# Designing a minibinder against a DUF3225 protein

The target is a DUF3225 domain-containing protein from Micromonosporaceae.

Target sequence: MEIDRADVVAEVTTAFAGYEQALVDGDAERICGYFWDSDRTVRFGLADHQYGLEEQRKWRAAQPPLPPGRRLVDPVITTFGLDLAVVTTRFGYVGTAATGRQTQTWVRLPVGWRIVTAHVSEPLPAAPEV

Starting binder: GERRPLSREEMRREAERLHAEDPERYPPPENLEEFLRVFEALRAAIAPEREIPPDAATLAVFAEMYRTGRLEELLERAR

Predicted complex (target, then binder):
Amino acid sequence: MEIDRADVVAEVTTAFAGYEQALVDGDAERICGYFWDSDRTVRFGLADHQYGLEEQRKWRAAQPPLPPGRRLVDPVITTFGLDLAVVTTRFGYVGTAATGRQTQTWVRLPVGWRIVTAHVSEPLPAAPEV
Amino acid sequence: GERRPLSREEMRREAERLHAEDPERYPPPENLEEFLRVFEALRAAIAPEREIPPDAATLAVFAEMYRTGRLEELLERAR
């Protein structure tokens, strides 16, 4: 299994850029189009979760636009073979520290690259060290 | 926004706009020609069936990868 094969990384980078633009545009249909169309697709958000893409469609349709000035910090794209990728990044908005974290698992399906699992988190204030 | 390919001149203008908006994140003017050269070299190294469209959204992600040294690492692996 080849890790970070250059053409595969470039394909995933392109798909990820499209997804991030859809988020910035607030285009719920385009956003959902980057997810695997399945009842097994899972997203954990900061204060929410969706099991299956249909739950996400409903949730996204009800959301307000993102704050302006979304920026990504230290995006990392790693690919395993031709059909699996993990994308991680921190993120923030104008006037905030970049405390957001997101992780996405992408799979190359017959219809193209799709997110099959997504997780968004933020550090808790004053969390104990372990 | 519409995903259409940018010309080399359009890519230069877009990269300049990105740096003006966020200087820490995107290549400064003195590095711009080198960034574009590395980006074009990567596109040339990738087989045509795995196209990297030079649209504005894609350019922005690769420009940030250049700033962090990740783009040159990717090109080295493509060769």

All structures and binding effects described here are computed predictions, not measurements.

## 1. What happens on changing binder glycine 1 to tyrosine and arginine 70 to isoleucine?

Predicted binding is weaker. Gly1's backbone hydrogen-bonds to target Asp25, and Arg70 grazes target Val76 and Ile77. The variant cannot be placed reliably, and either replacement could be responsible.

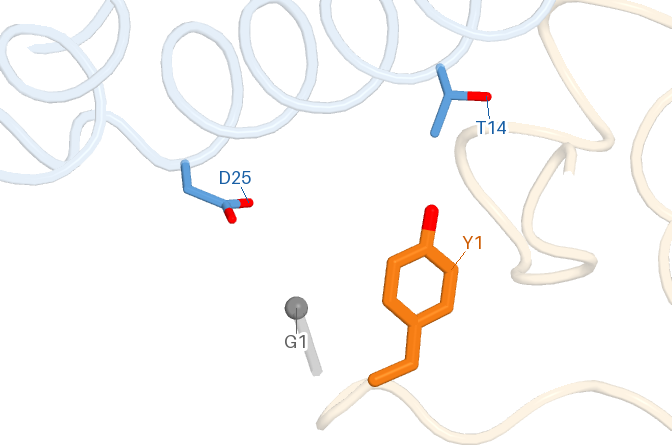
Glycine 1 to tyrosine, overlaid on the earlier pose near target Thr14 and Asp25, with the old residue gray, the new orange and the target's blue. Only one of the repeated predictions is pictured each time, with dashes for its possible hydrogen bonds; the text goes by what most predictions agree on, which may be fewer bonds.

## 2. What about binder alanine 57 to glycine with alanine 78 to isoleucine?

The design ranks worse, with no dependable pose. Ala57 rests against target Ala17, and Ala78 brushes target Ala6. Glycine may loosen binder helix 3, or isoleucine may fit poorly.

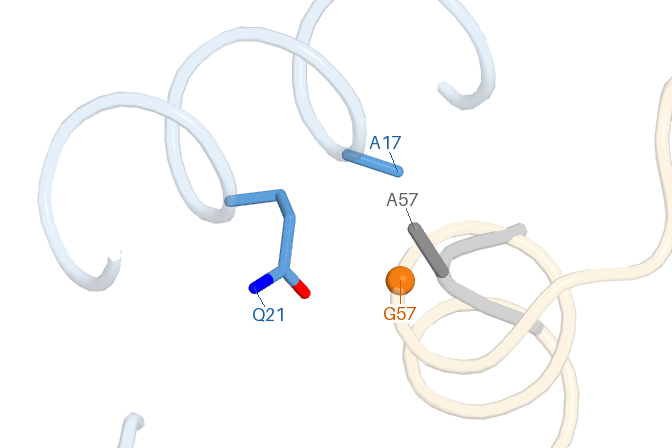
Alanine 57 to glycine, overlaid on the earlier pose near target Ala17 and Gln21.

## 3. How does binder alanine 78 to leucine fare alone?

Predicted affinity is lower. The small alanine only skims target Ala6, and this spot may suit a larger side chain poorly, though the variant's placement is uncertain.

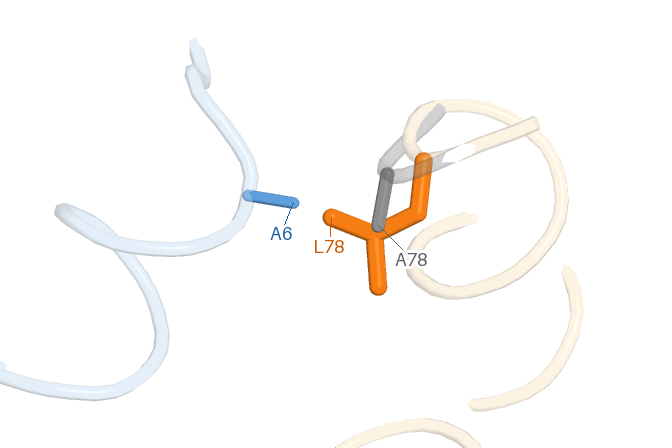
Alanine 78 to leucine beside target Ala6.

## 4. What does changing binder arginine 50 to leucine do?

It weakens predicted binding. This loop arginine forms salt bridges with target Asp7 and Glu11, despite the target's positive Arg5 and Arg108 nearby. Leucine cannot pair with acids, which may explain why no clear pose emerges.

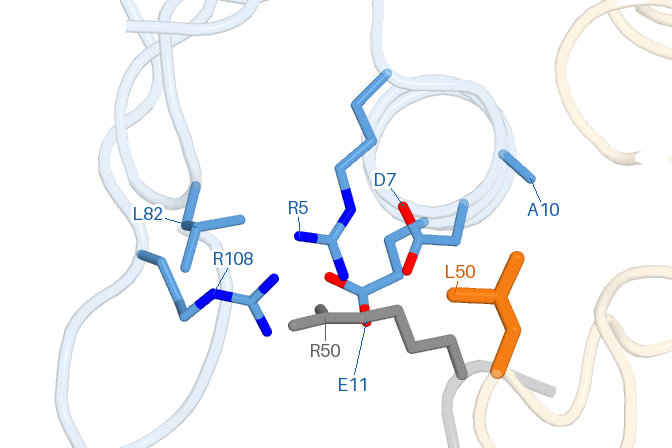
Arginine 50 to leucine among target Arg5, Asp7, Glu11 and Arg108.

## 5. What follows from binder phenylalanine 62 to tyrosine?

Predicted binding is far stronger, and the replacement is kept. The ring, on helix 3, stays against target Thr13 but leaves Ala10. Binder Val61 gains contact with target Phe16, binder Met65 meets target Thr13, and binder Arg3 hydrogen-bonds to target Thr14's backbone. Binder Pro53 and Leu74 lose target Thr14 and Ala6, respectively. The added hydroxyl shows no hydrogen bond to the target, so the benefit may come from the interface resettling.

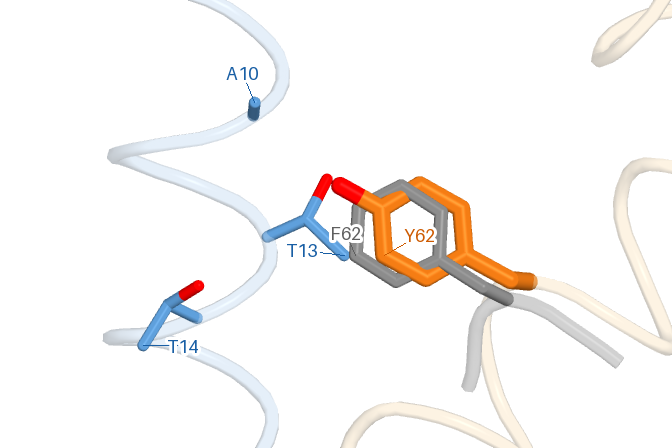
Phenylalanine 62 to tyrosine beside target Ala10, Thr13 and Thr14.

## 6. How do binder threonine 58 to phenylalanine and glutamate 64 to valine fare?

They rank far worse than the best design so far. Thr58 lightly contacts target Thr13, Thr14 and Ala17, where a ring might not fit. Glu64 lies against target Pro75, and valine removes its possible repulsion with target Asp74 but suits helices less well. Without a reliable pose, the cause stays open.

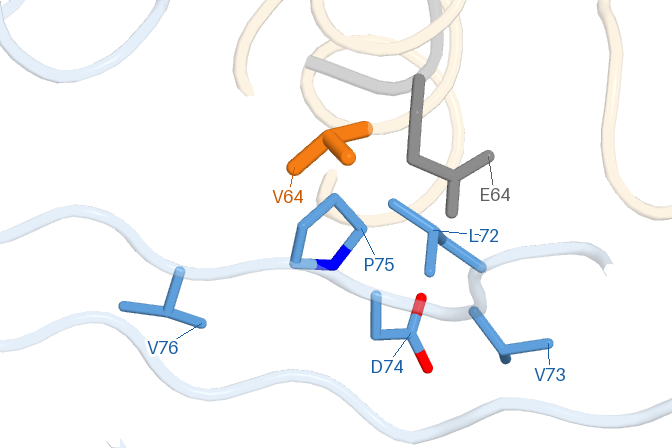
Glutamate 64 to valine, overlaid on the earlier pose near target Asp74 and Pro75.

## 7. What about binder valine 61 to alanine, arginine 67 to tyrosine and arginine 77 to lysine?

Predicted affinity is far lower, and the pose is unresolved. Val61 nestles against target Thr13 and Phe16, Arg67 pairs with target Asp74, and Arg77 touches target Asp4. Losing nonpolar bulk or the salt bridge could each matter.

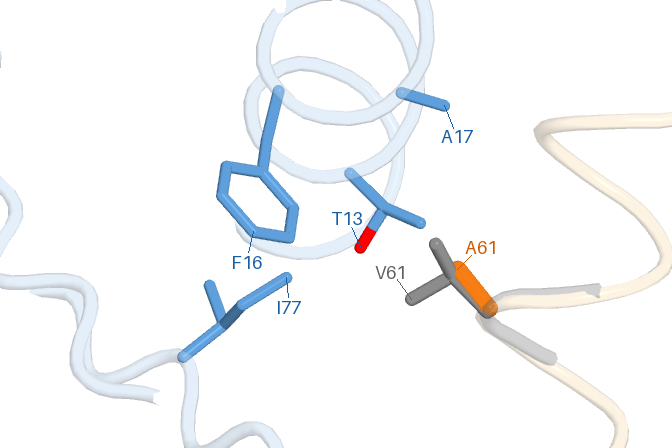
Valine 61 to alanine, overlaid on the earlier pose near target Thr13 and Phe16.

## 8. What comes of binder tyrosine 62 to asparagine, glutamate 64 to valine and methionine 65 to serine?

The design ranks far worse. The original side chains cover target Thr13, Pro75 and Ile77. Shrinking them together probably strips helix 3 of packing surface, although no trustworthy pose confirms this.

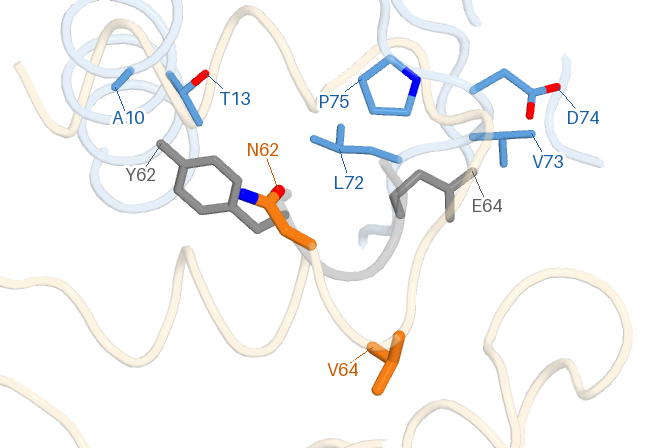
Glutamate 64 to valine and tyrosine 62 to asparagine, overlaid on the earlier pose near target Thr13 and Pro75.

## 9. What happens with binder arginine 3 to threonine and arginine 77 to lysine?

Binding is predicted to be weaker. Arg3 reaches target Gly18 and the Thr14 backbone, whereas the shorter threonine just grazes target Gln21. Lys77 keeps target Asp4 and adds a hydrogen bond to target Ile3's backbone, but binder Met65 loses target Ile77. The losses apparently outweigh that gain.

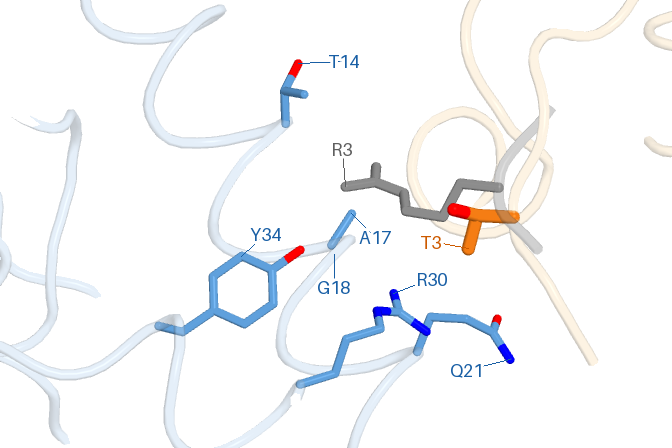
Arginine 3 to threonine near target Thr14, Gly18 and Gln21.

## 10. How does binder arginine 50 to phenylalanine fare?

Predicted binding is far weaker, with no credible placement. Arg50 here forms a salt bridge with target Glu11. As with leucine, a purely nonpolar side chain seems ill suited to this charged patch.

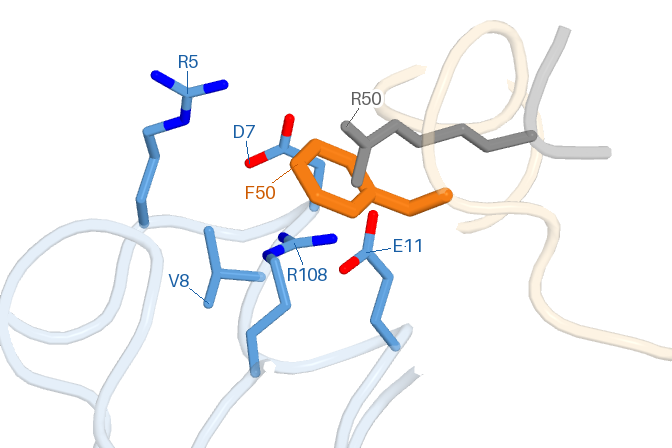
Arginine 50 to phenylalanine, overlaid on the earlier pose near target Asp7, Glu11 and Arg108.

## 11. What does changing binder glycine 1 to arginine do?

It lowers predicted affinity. Arg1 keeps the backbone hydrogen bond to target Asp25 and adds contact with target Gln21. However, binder Arg3 loses its bond to target Thr14, and binder Val61 and Met65 lose target Phe16 and Thr13, respectively. These contacts, which appear with binder Tyr62, may matter more.

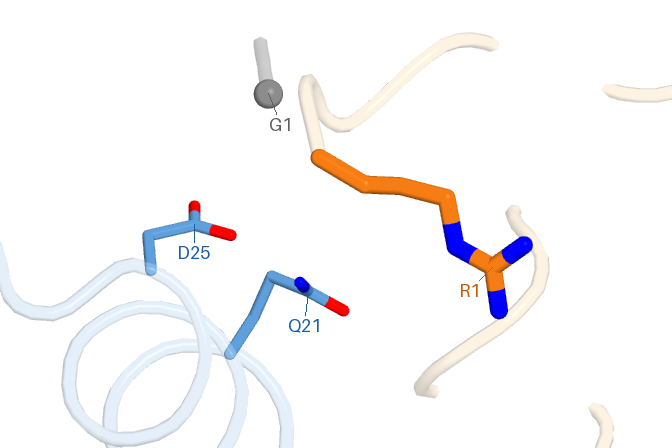
Glycine 1 to arginine beside target Gln21 and Asp25.

## 12. What about binder proline 54 to serine with tyrosine 62 to phenylalanine?

The pair ranks worse. Neither residue at loop position 54 steadily contacts the target. Phe62 regains target Ala10 and some starting contacts return, while binder Met65 loses target Thr13 and Ile77. This fits a preference for tyrosine, though serine may contribute.

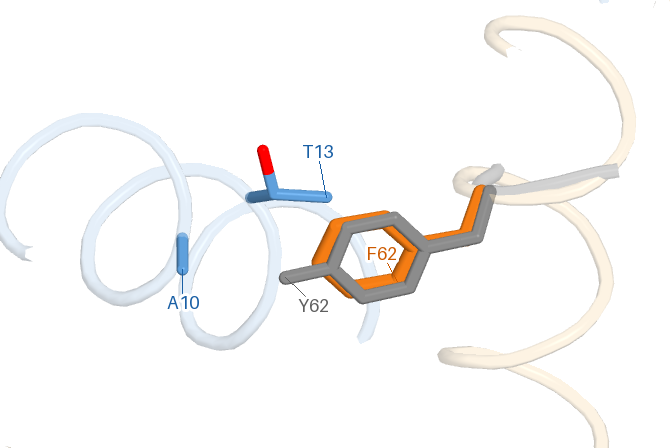
Tyrosine 62 to phenylalanine beside target Ala10 and Thr13.

## 13. What follows from binder tyrosine 26 to phenylalanine, leucine 42 to alanine and valine 61 to serine?

Predicted affinity is much lower, and placement is uncertain. Tyr26 has no steady partner on the target, and Leu42 only brushes target Ala6. Serine probably cannot replace Val61's packing against target Thr13 and Phe16, but shrinking Leu42 could also disturb the binder's fold.

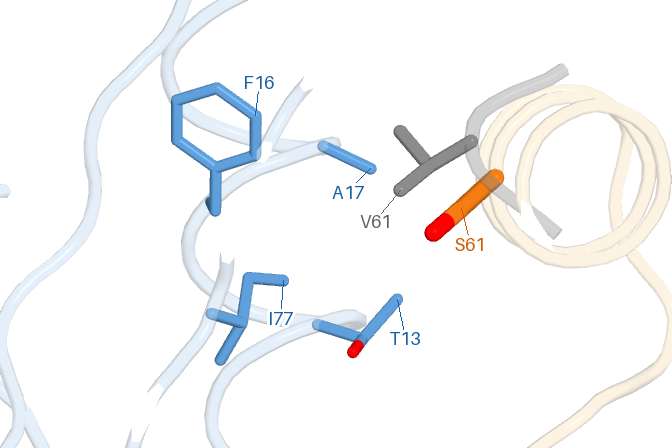
Valine 61 to serine, overlaid on the earlier pose near target Thr13 and Phe16.

## 14. How do binder tyrosine 26 to phenylalanine, proline 54 to threonine and leucine 74 to lysine fare?

Predicted binding is stronger, and all three carry forward. Loop positions 26 and 54 make no lasting target contact before or after. On helix 4, Leu74 touches target Val9, whereas lysine forms a salt bridge with target Asp4 and hydrogen-bonds to target Ile77's backbone.

Target Asp74 gains a hydrogen bond from binder Thr68 and a salt bridge from binder Arg70, and binder Glu64's like charge no longer sits close. Binder Met65 loses target Thr13 and Ile77. Better polar pairing plausibly explains the gain, but no single replacement can be credited.

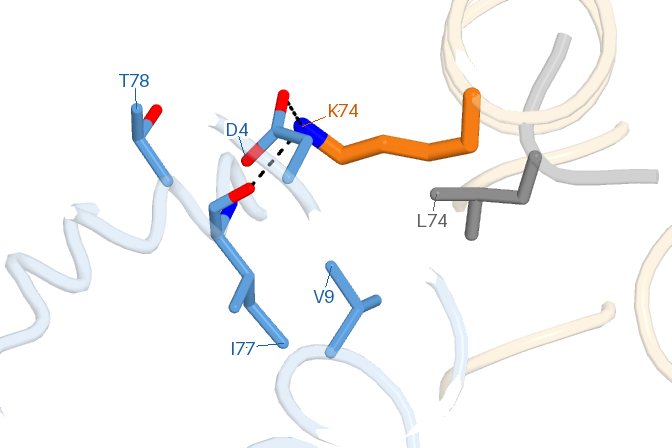
Leucine 74 to lysine near target Asp4, Val9 and Ile77.

## 15. What comes of binder glutamate 21 to lysine and glutamate 72 to arginine?

Predicted affinity is higher, making this the best design so far. These positions, on helices 1 and 4, lack steady target contacts before and after, so contacts do not explain the result. Added positive charge might favor the target's acidic patches from a distance.

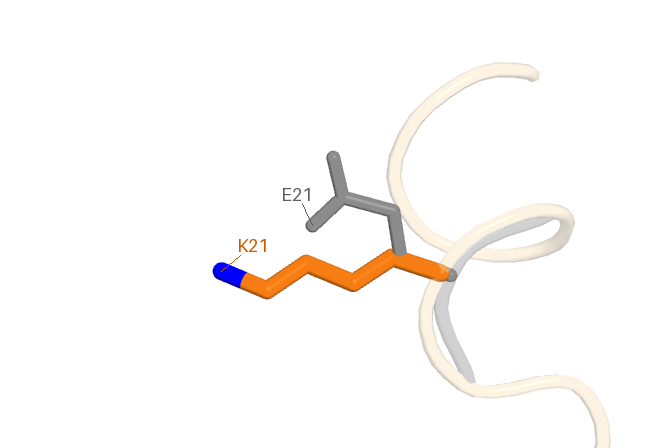
Glutamate 21 to lysine, with no target residue close enough to draw.

## 16. What about binder aspartate 22 to tyrosine, isoleucine 46 to valine and glutamate 64 to methionine?

The design ranks far worse. Position 22 makes no stable target contact either way. The shorter Val46 loses target Ala6 and Asp7, while Met64 loses glutamate's hydrogen bond to target Asp74's backbone and its contact with target Pro75. The binder shifts, and its Ile52 and Arg77 stop packing against target Glu11 and Asp4, respectively. Either of the replacements at 46 and 64 could be unseating it.

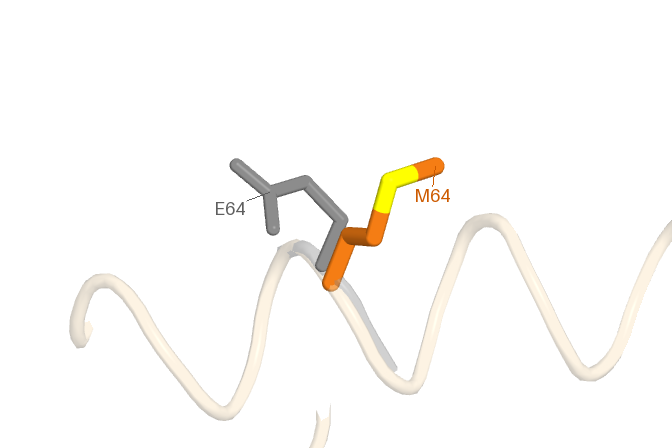
Glutamate 64 to methionine, with the old binder overlaid on the new pose and no target residue close enough to draw.

## 17. What happens with binder arginine 25 to leucine, valine 61 to isoleucine and glutamate 64 to alanine?

Predicted binding is much weaker. Packing largely survives: Leu25 keeps target Arg71 and adds Val73, Ile61 keeps valine's partners, and Ala64 still touches target Pro75. Yet target Asp74 loses its polar bonds to binder positions 64, 68 and 70, a plausible cause. Binder Thr58 also loses target Thr13, while binder Met65 regains target Ile77.

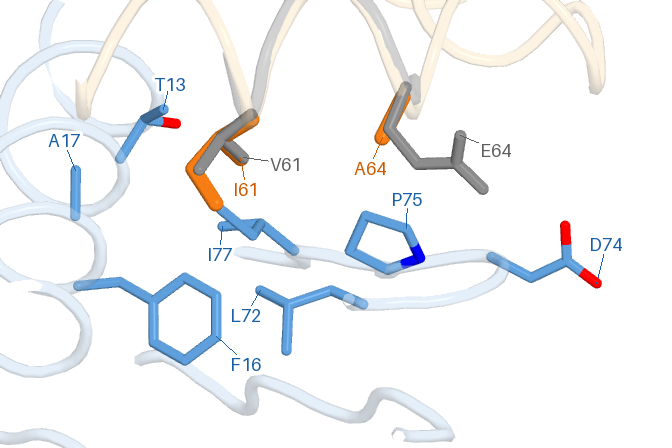
Valine 61 to isoleucine and glutamate 64 to alanine near target Thr13, Phe16, Asp74 and Pro75.

## 18. How does binder alanine 78 to leucine fare in the best design so far?

It ranks far worse. Leucine makes fuller contact with target Ala6, but packing is lost between binder Ile52 and target Glu11, and between binder Arg77 and target Asp4. Extra bulk may disturb the wider fit, consistent with trials 2 and 3.

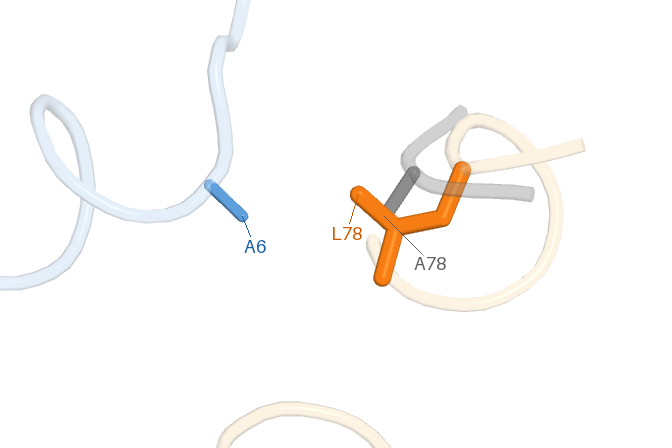
Alanine 78 to leucine beside target Ala6.

## 19. What does changing binder arginine 50 to tyrosine do?

Predicted affinity is lower. Tyrosine lies against target Ala10 and Glu11 and hydrogen-bonds to target Thr14, but gives up the salt bridges to target Asp7 and Glu11. Other contacts rearrange, with binder Arg3 losing its bond to target Thr14. New packing apparently cannot make up for the charge pairing.

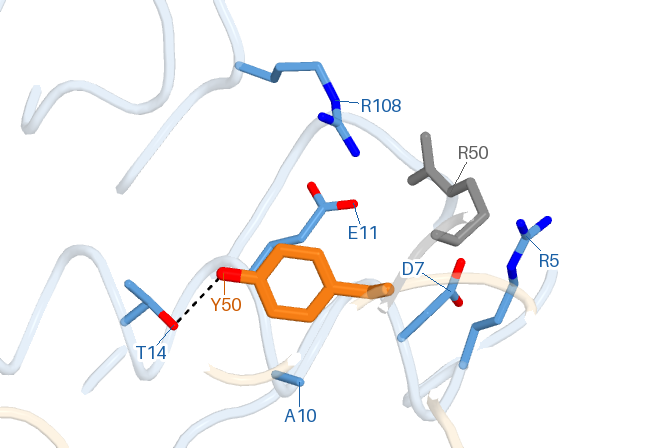
Arginine 50 to tyrosine near target Asp7, Ala10, Glu11 and Thr14.

## Which design ranks best overall?

The design from trial 15 does, ranking far better than the start. Its new residues are Lys21, Phe26, Thr54, Tyr62, Arg72 and Lys74.

Final binder: GERRPLSREEMRREAERLHAKDPERFPPPENLEEFLRVFEALRAAIAPEREIPTDAATLAVYAEMYRTGRLREKLERAR

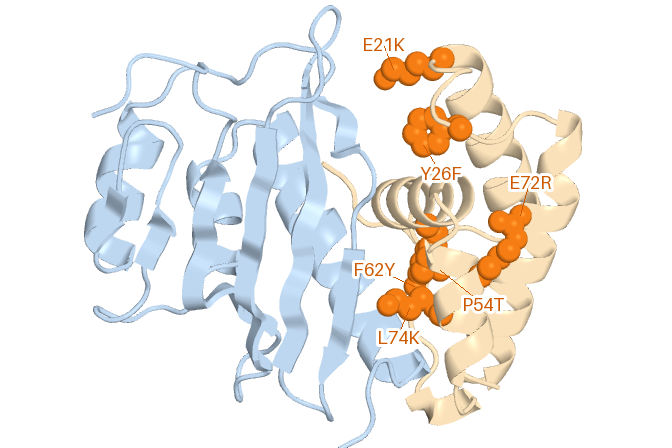
The final complex, with the target pale blue, the binder pale orange and side chains that differ from the start as orange spheres.

## What does this target want from a binder?

The predictions favor binder helix 3 lying against target Thr13, Phe16 and Ala17, with small Ala57 and Thr58, nonpolar Val61 and aromatic Tyr62. That tyrosine is the only improvement isolated by a single replacement. Binder Ile46 and Ile52 extend the packing along target Ala6, Asp7, Ala10 and Glu11.

Around this center, they favor partners for the target's acids: binder Arg50 for Asp7 and Glu11, binder Lys74 and Arg77 for Asp4, and binder Thr68 and Arg70 for Asp74, whose backbone bonds to binder Glu64. Binder Gly1 and Arg3 add hydrogen bonds to target Asp25 and Thr14, respectively.

In the binder, the predictions disfavor leucine or aromatic rings at position 50, bulk at 78 and arginine at 1. Designs replacing Val61 or Glu64 also rank far worse, though always with other changes present. An added contact is best avoided when it costs established ones elsewhere.